Side-chain requirements of a minibinder against PRTRC system protein C

This site on PRTRC system protein C posed a mixed chemical problem. An N-terminal loop presented leucines among polar side chains and backbone groups, while the neighbouring strands placed hydrophobic and charged residues side by side. A binder had to cover nonpolar surface without leaving polar groups buried and unpaired.

Target sequence: MLLATQLERIFIFIDNGQEIRLTDPEPKWSVEVVMNFYANTYPILTTSKVSAPKIKDDAVEYRFESVIGTKG

Starting binder, 94 residues: SGARAALLRWLLRNPRKFRIALSYLMILITIAEEQGPDAARRYVEELLRQEPGDELLRHLLPFVREAHRRAGPGLREVLVRPYESFERIFRALQ

Predicted structure:
Amino acid sequence: MLLATQLERIFIFIDNGQEIRLTDPEPKWSVEVVMNFYANTYPILTTSKVSAPKIKDDAVEYRFESVIGTKG
Amino acid sequence: SGARAALLRWLLRNPRKFRIALSYLMILITIAEEQGPDAARRYVEELLRQEPGDELLRHLLPFVREAHRRAGPGLREVLVRPYESFERIFRALQ
Repeated sequence: MLLATQLERIFIFIDNGQEIRLTDPEPKWSVEVVMNFYANTYPILTTSKVSAPKIKDDAVEYRFESVIGTKG
Repeated sequence: SGARAALLRWLLRNPRKFRIALSYLMILITIAEEQGPDAARRYVEELLRQEPGDELLRHLLPFVREAHRRAGPGLREVLVRPYESFERIFRALQ
């Protein structure tokens, strides 16, 4: 089993023009599992993709980006 | 003496970056498992392109390239052992 990261994970997406920042519900979950978990609350996440993470301010930031309405 | 030793030596001189390095290694293990070894290498290459002066990434990239070249089917395993070793060293420094 892989060890948990040494830094906190933070999950970020835009909903209705507002940036929403989500805490990590379970450090052992893959990022896709986290996204699916939060999709129950934020339906836009059902059709979102995970961007490559960045480390900022001693946290690992994952951005969920909507793919609806674009080709890219 | 290899890219792994160079990375560790740099981290011992730059201990504030140790926790960040461990997080990058875990990210790389996850990418290698989910998307394959080429994706893990490209991740570091892209980050370094965005910040060419990042000394941690400058040490990390040669390590990832060496590990990628040596990995037959098992880049994940080649990364896990250095992660565990570095983690033990980091904990001993706390």

The starting binder's helix 2 spanned the target's N-terminal loop and Ile55, helix 3 met target residues Ala52 to Lys54, and helix 5 touched the target's Leu3 and Ala4. All structures and binding outcomes were computational predictions, not measurements. Each variant was made from the current lead, initially the starting design, and its substitutions were kept only if it came out ahead.

1. The first variant combined Y24K, M26W and E87Y. In the binder, Tyr24 had rested on target Ile55, Met26 had covered target Leu2, Leu3 and Thr5, and Glu87 had grazed target Gln6. The variant came out far behind in the prediction. It could not be placed reliably on the target, and no single substitution could be blamed.

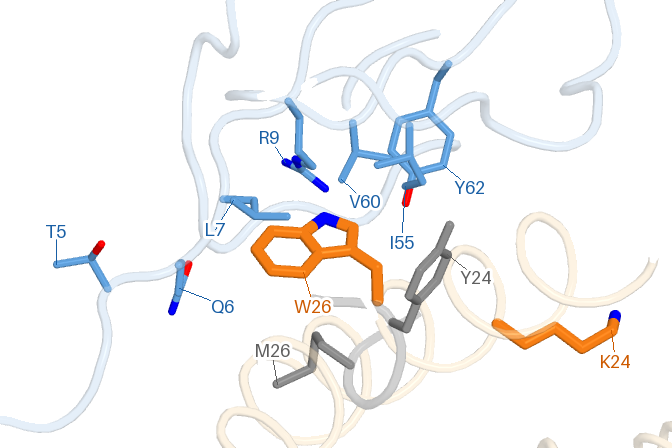
M26W and Y24K near target Thr5, Gln6, Leu7 and Ile55, with old side chains gray, new ones orange and target residues blue. Dashes in these pictures mark polar contacts in a single prediction; the description keeps to bonds found in a majority of the models.

2. Y43E replaced a helix 3 tyrosine that lay against target Ala52 and Pro53 and hydrogen-bonded to the proline's backbone. It underperformed severely in silico. No dependable binding geometry emerged, possibly because glutamate lacks the broad aromatic face that suits a proline ring.

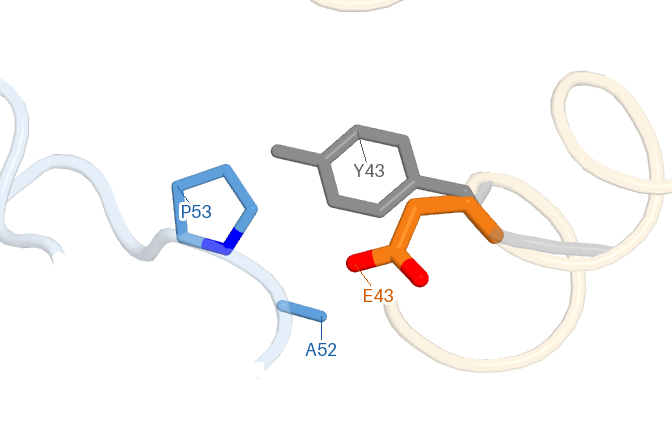
Y43E, overlaid on the earlier design's pose, beside target Ala52 and Pro53.

3. R19E reversed the charge of a helix 2 residue that contacted target Gln6 and Leu7. The prediction put it behind the current lead. Its position on the target was uncertain, so contacts could not explain the loss.

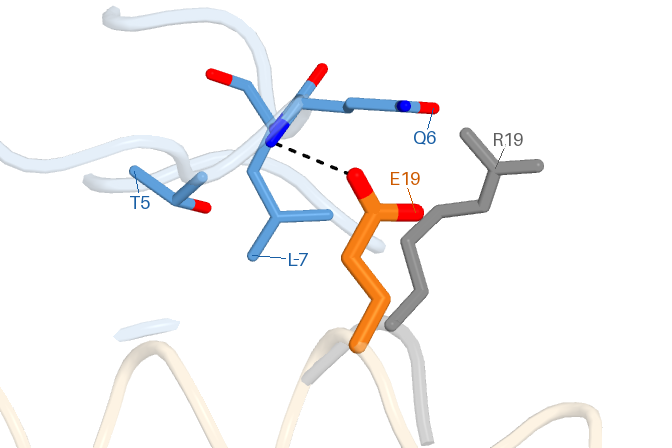
R19E with target Thr5, Gln6 and Leu7.

4. L22A shortened a helix 2 leucine that leaned on target Gln6. The variant finished about level in silico and was not kept. Ala22 made no lasting contact and binder Ile27 left target Ile55, but binder Arg19 gained a hydrogen bond to the target's Thr5 backbone and binder Met26 reached Gln6. These neighbours may have compensated.

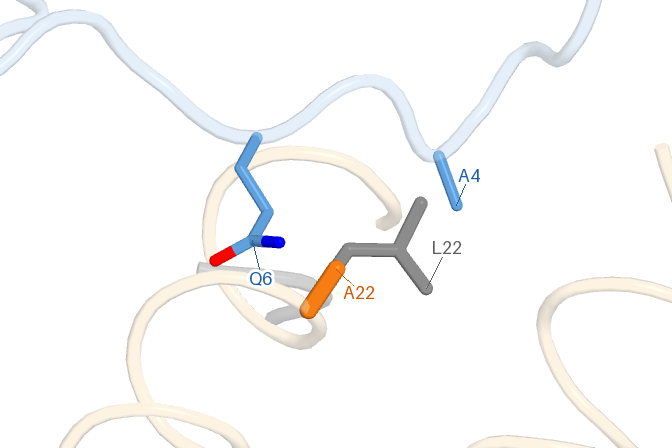
L22A beside target Ala4 and Gln6.

5. I27L exchanged a helix 2 isoleucine, seated against target Pro53 and Ile55, for its isomer. It fell far behind in the prediction, with no reliably modelled complex. Since size and hydrophobicity hardly changed, the position of the side-chain branch probably mattered.

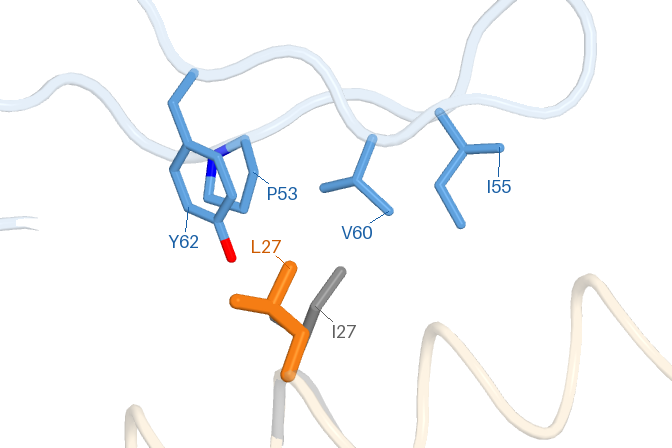
I27L, overlaid on the earlier design's pose, with target Pro53, Ile55, Val60 and Tyr62.

6. Q50E altered a helix 3 glutamine that hydrogen-bonded to target Lys54. This variant greatly outperformed the start in silico and became the current lead. Glu50 formed a salt bridge with Lys54, and the binder shifted, bringing its Arg19, Met26 and Glu87 against target Leu3, Gln6 and Thr5, respectively. Adding a complementary charge with little change in shape was the likely source of the gain.

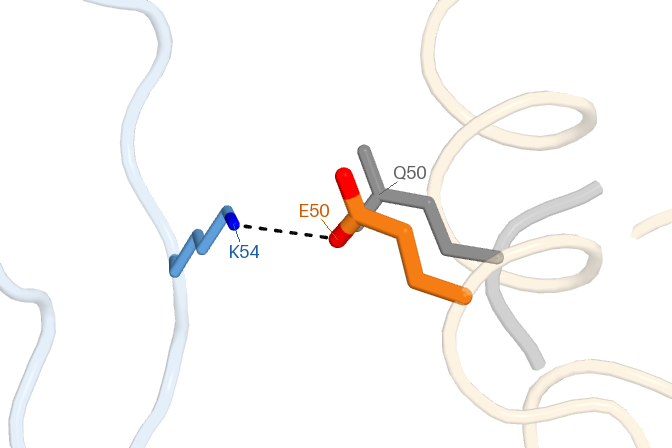
Q50E beside target Lys54.

7. E87R reversed the charge of a helix 5 glutamate that now rested on target Thr5. It came out behind in the prediction. Arg87 only brushed Thr5, binder Ser23 lost its hydrogen bond to the target's Leu7 backbone, and the recently gained Leu3 and Gln6 contacts disappeared. The longer, positive side chain may have unsettled the fit along the loop.

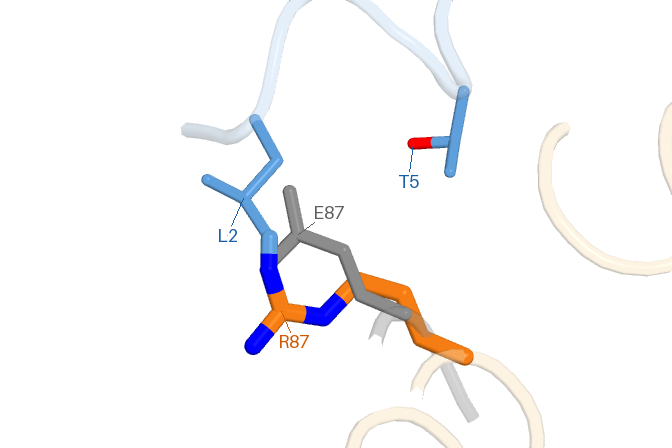
E87R with target Leu2 and Thr5.

8. R19W replaced the binder arginine that now touched target Leu3 and Leu7 and hydrogen-bonded to the backbone of Ala4 and Gln6. In silico, it underperformed by a wide margin. No trustworthy placement was found; a rigid indole presumably could not reproduce arginine's reach and multiple hydrogen-bond donors.

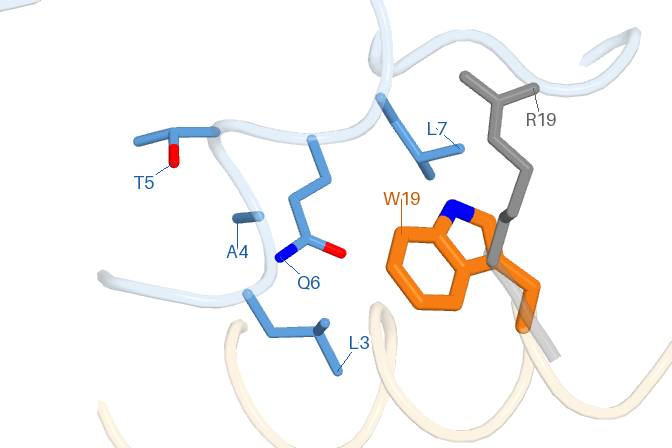
R19W along target residues Leu3 to Leu7.

9. L47R changed a helix 3 leucine that only skimmed target Lys54. The variant came out ahead in the prediction and became the current lead, retaining Glu50. Arg47 lay against Lys54 despite their shared positive charge. Added packing may have outweighed a repulsion softened by nearby Glu50, although the contacts did not establish this.

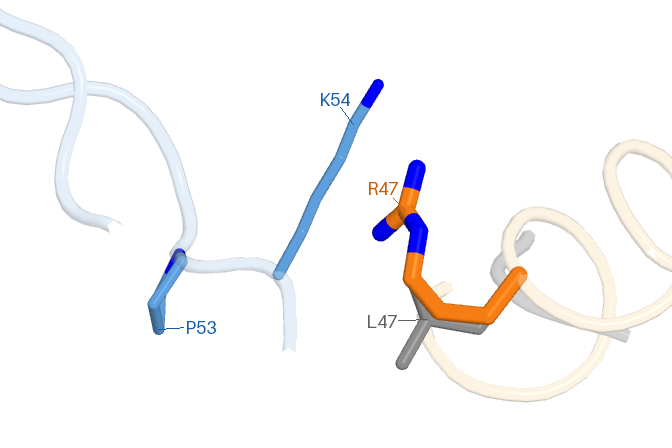
L47R near target Pro53 and Lys54.

10. Q94L altered the binder's C-terminal residue, which contacted target Leu2 and Leu3 and hydrogen-bonded to the Leu3 backbone. It underperformed the current lead in silico. Leu94 held no persistent contact, and binder Arg19 parted from Leu3. Even beside two leucines, a polar amide seemed necessary to hold this terminus in place.

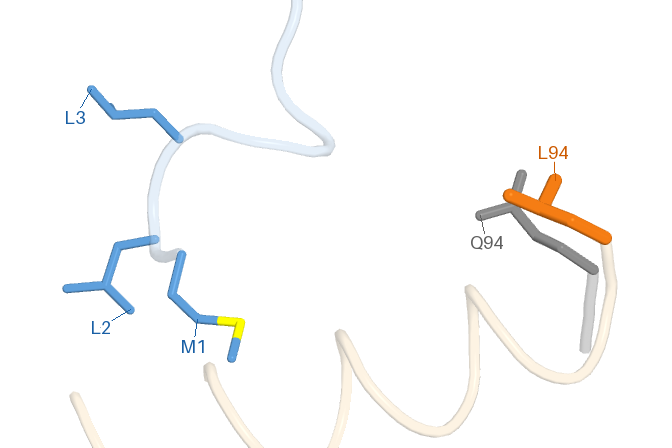
Q94L with target Met1, Leu2 and Leu3.

11. I20E, F90E and R91H were introduced together. Binder Ile20, on helix 2, had bridged target Leu7 and Ile55, while Phe90 and Arg91, on helix 5, had met target Thr5. The prediction left this variant far behind. Glu20 kept both hydrophobic neighbours, but positions 90 and 91 disengaged, and binder Gln94 lost its Leu2 contact and backbone hydrogen bond. Either a carboxylate against nonpolar surface or the looser hold on the loop could have been responsible.

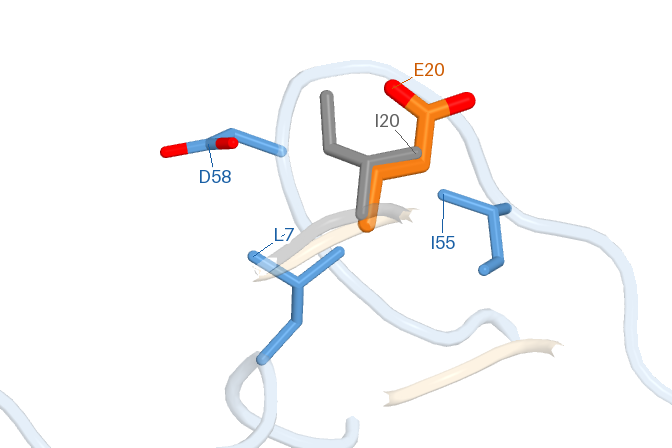
I20E near target Leu7, Ile55 and Asp58.

12. Y83R replaced a helix 5 tyrosine that hydrogen-bonded to target Gln6. The variant underperformed in silico. Arg83 found no stable partner, and binder Arg19 and Gln94 lost contacts at target Leu2 and Leu3, suggesting that the tyrosine helped position the whole loop.

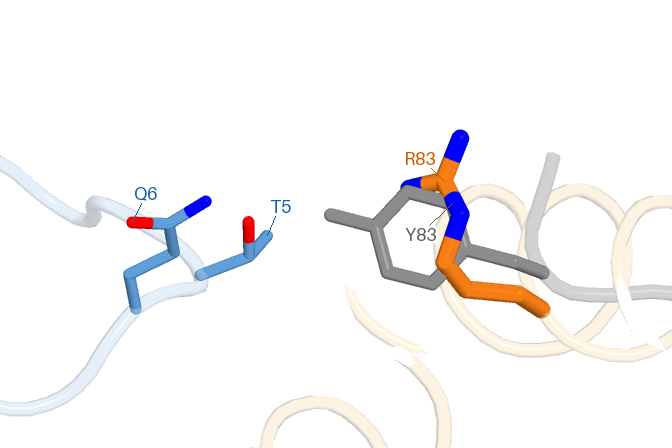
Y83R beside target Thr5 and Gln6.

13. R19M put an uncharged, flexible chain in place of the binder arginine that bonded to the target backbone at Ala4 and Gln6. It came out far behind in the prediction. Met19 touched target Thr5 and Leu7 but made neither hydrogen bond; binder Ser23 and Tyr83 lost theirs too, and Phe90 left Thr5. Packing alone appeared insufficient here.

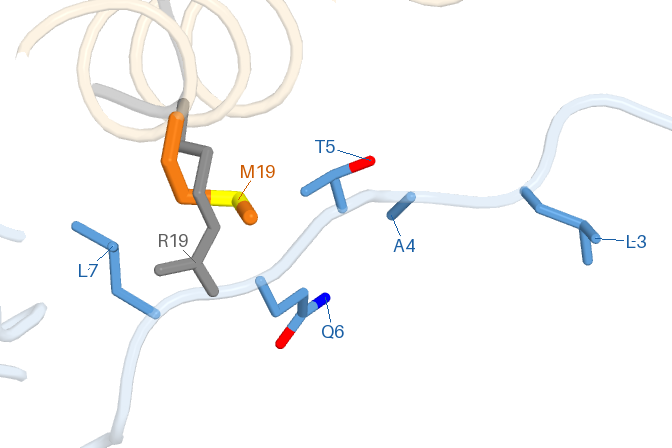
R19M along target residues Leu3 to Leu7.

14. L48F enlarged a helix 3 leucine that had no sustained target contact. In silico, it underperformed the current lead. Phe48 was likewise out of contact, so the interface offered no explanation.

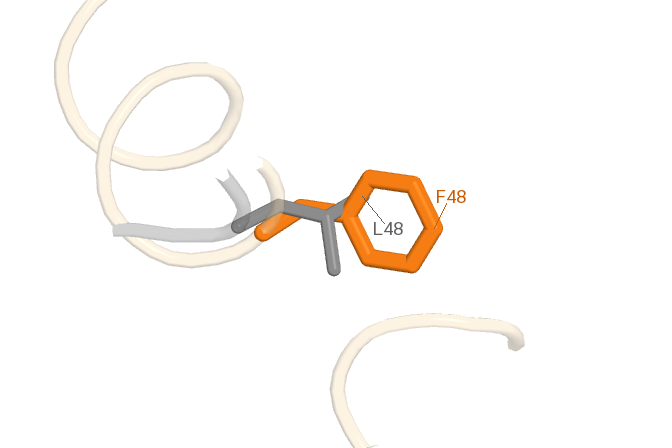
L48F, with no target residue close enough to be drawn.

15. R19E was tested again, now alongside Arg47 and Glu50, where the arginine touched target Leu3 and Leu7 and made two backbone hydrogen bonds. The variant underperformed heavily in silico. In a shifted complex, Glu19 contacted target Thr5 and Leu7 and bonded only to the Gln6 backbone. Binder Ser23 and Arg47 found new hydrogen bonds, but the three neighbouring contacts lost with methionine vanished again, suggesting a similar disturbance of the loop.

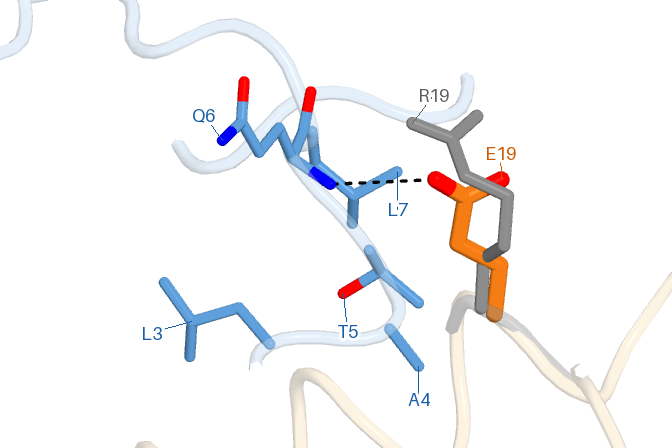
R19E along target residues Leu3 to Leu7.

16. S23T, M26H and R47V were combined. Binder Ser23 had touched target Leu7 and bonded to its backbone, Met26 had grazed target Gln6, and Arg47 had lain against target Lys54. The combination finished far behind in the prediction. Thr23 contacted target Leu7 and Ile55 without the hydrogen bond, His26 and Val47 were disengaged, and binder Arg19 and Tyr83 lost their bonds to Gln6. Losses on both loop and strand may have contributed.

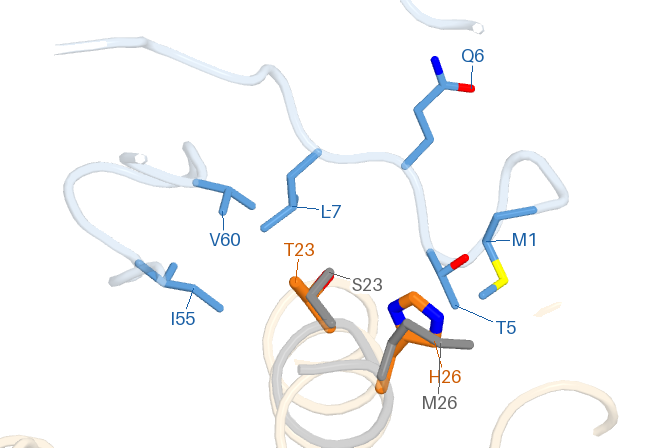
S23T and M26H near target Thr5, Gln6, Leu7 and Ile55.

17. K17S, I20Y and M26R all fell on helix 2. Lys17 had no regular target partner, Ile20 touched target Leu7 and Ile55, and Met26 brushed target Gln6. The variant outperformed the current lead in silico, and all three substitutions were carried forward. Tyr20 preserved the hydrophobic contacts and reached target Asp58, hydrogen-bonding to its side chain and backbone, while Ser17 stayed clear and Arg26 remained marginal. A ring tipped with a hydroxyl plausibly suited this mixed surface, but I20Y was never tested alone.

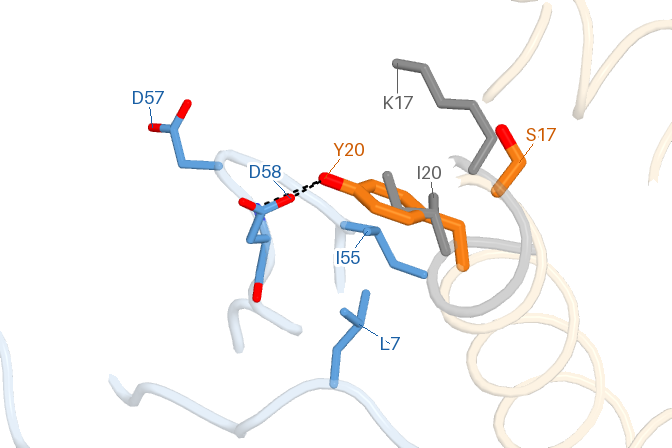
I20Y and K17S with target Leu7, Ile55, Asp57 and Asp58.

18. Y43V replaced the binder tyrosine that still covered target Ala52 and Pro53 and bonded to the latter's backbone. The prediction placed it far behind, without a reliable bound arrangement. As with glutamate, the likely cause was loss of the ring and its hydroxyl, whose contributions were not separated.

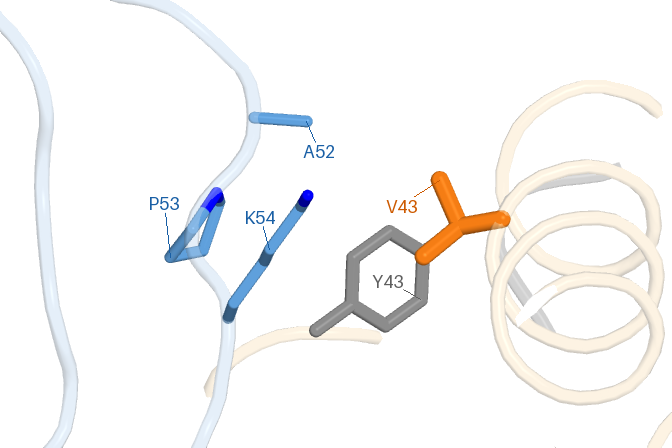
Y43V, overlaid on the earlier design's pose, beside target Ala52, Pro53 and Lys54.

19. R19Y substituted the binder arginine spanning target Leu3 to Leu7 with its two backbone hydrogen bonds. It underperformed sharply in silico. Tyr19 lay along target Ala4 to Leu7 and kept the Gln6 backbone bond, and binder Arg26 gained a bond to Gln6. However, the Ala4 bond disappeared, as did contacts from binder Tyr83, Phe90 and Gln94. Arginine seemed to hold the loop in a shape that suited these other residues.

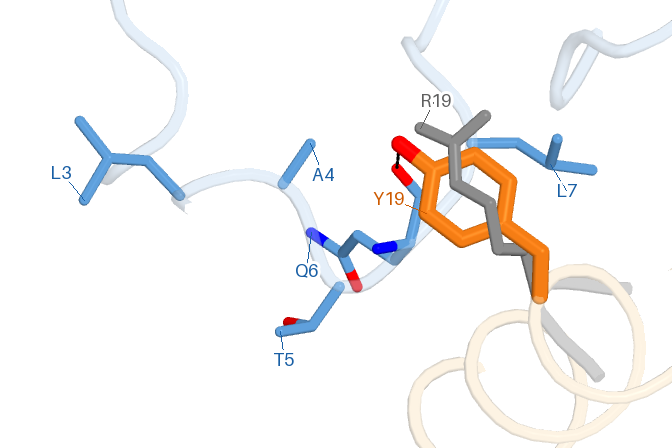
R19Y along target residues Leu3 to Leu7.

The best design overall was variant 17, carrying K17S, I20Y, M26R, L47R and Q50E. It came out far ahead of the start in the prediction, with a confidently modelled interface.

Final sequence: SGARAALLRWLLRNPRSFRYALSYLRILITIAEEQGPDAARRYVEERLREEPGDELLRHLLPFVREAHRRAGPGLREVLVRPYESFERIFRALQ

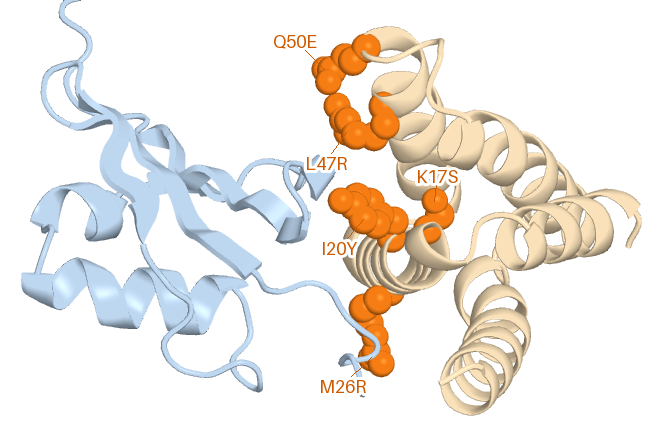
The final complex, with the target pale blue, the binder pale orange and side chains differing from the start as orange spheres.

Along the target's N-terminal loop, the predictions favored hydrogen-bonding side chains on the binder: above all Arg19, which outperformed glutamate, tryptophan, methionine and tyrosine, together with Tyr83, Gln94 and probably Ser23. Glutamate was preferred to arginine at binder position 87, beside target Thr5. Around target Pro53 to Ile55, they favored an aromatic Tyr43, a beta-branched Ile27, an acidic Glu50 facing Lys54 and a long Arg47 beside it. Binder Tyr20 appeared to suit the boundary between target Leu7, Ile55 and Asp58, though only a combined variant supported this, and binder position 22 tolerated alanine. The predictions argued against giving up hydrogen bonds to the target backbone, shrinking residue 43, moving the branch at residue 27 and, less certainly, placing an acid at residue 20.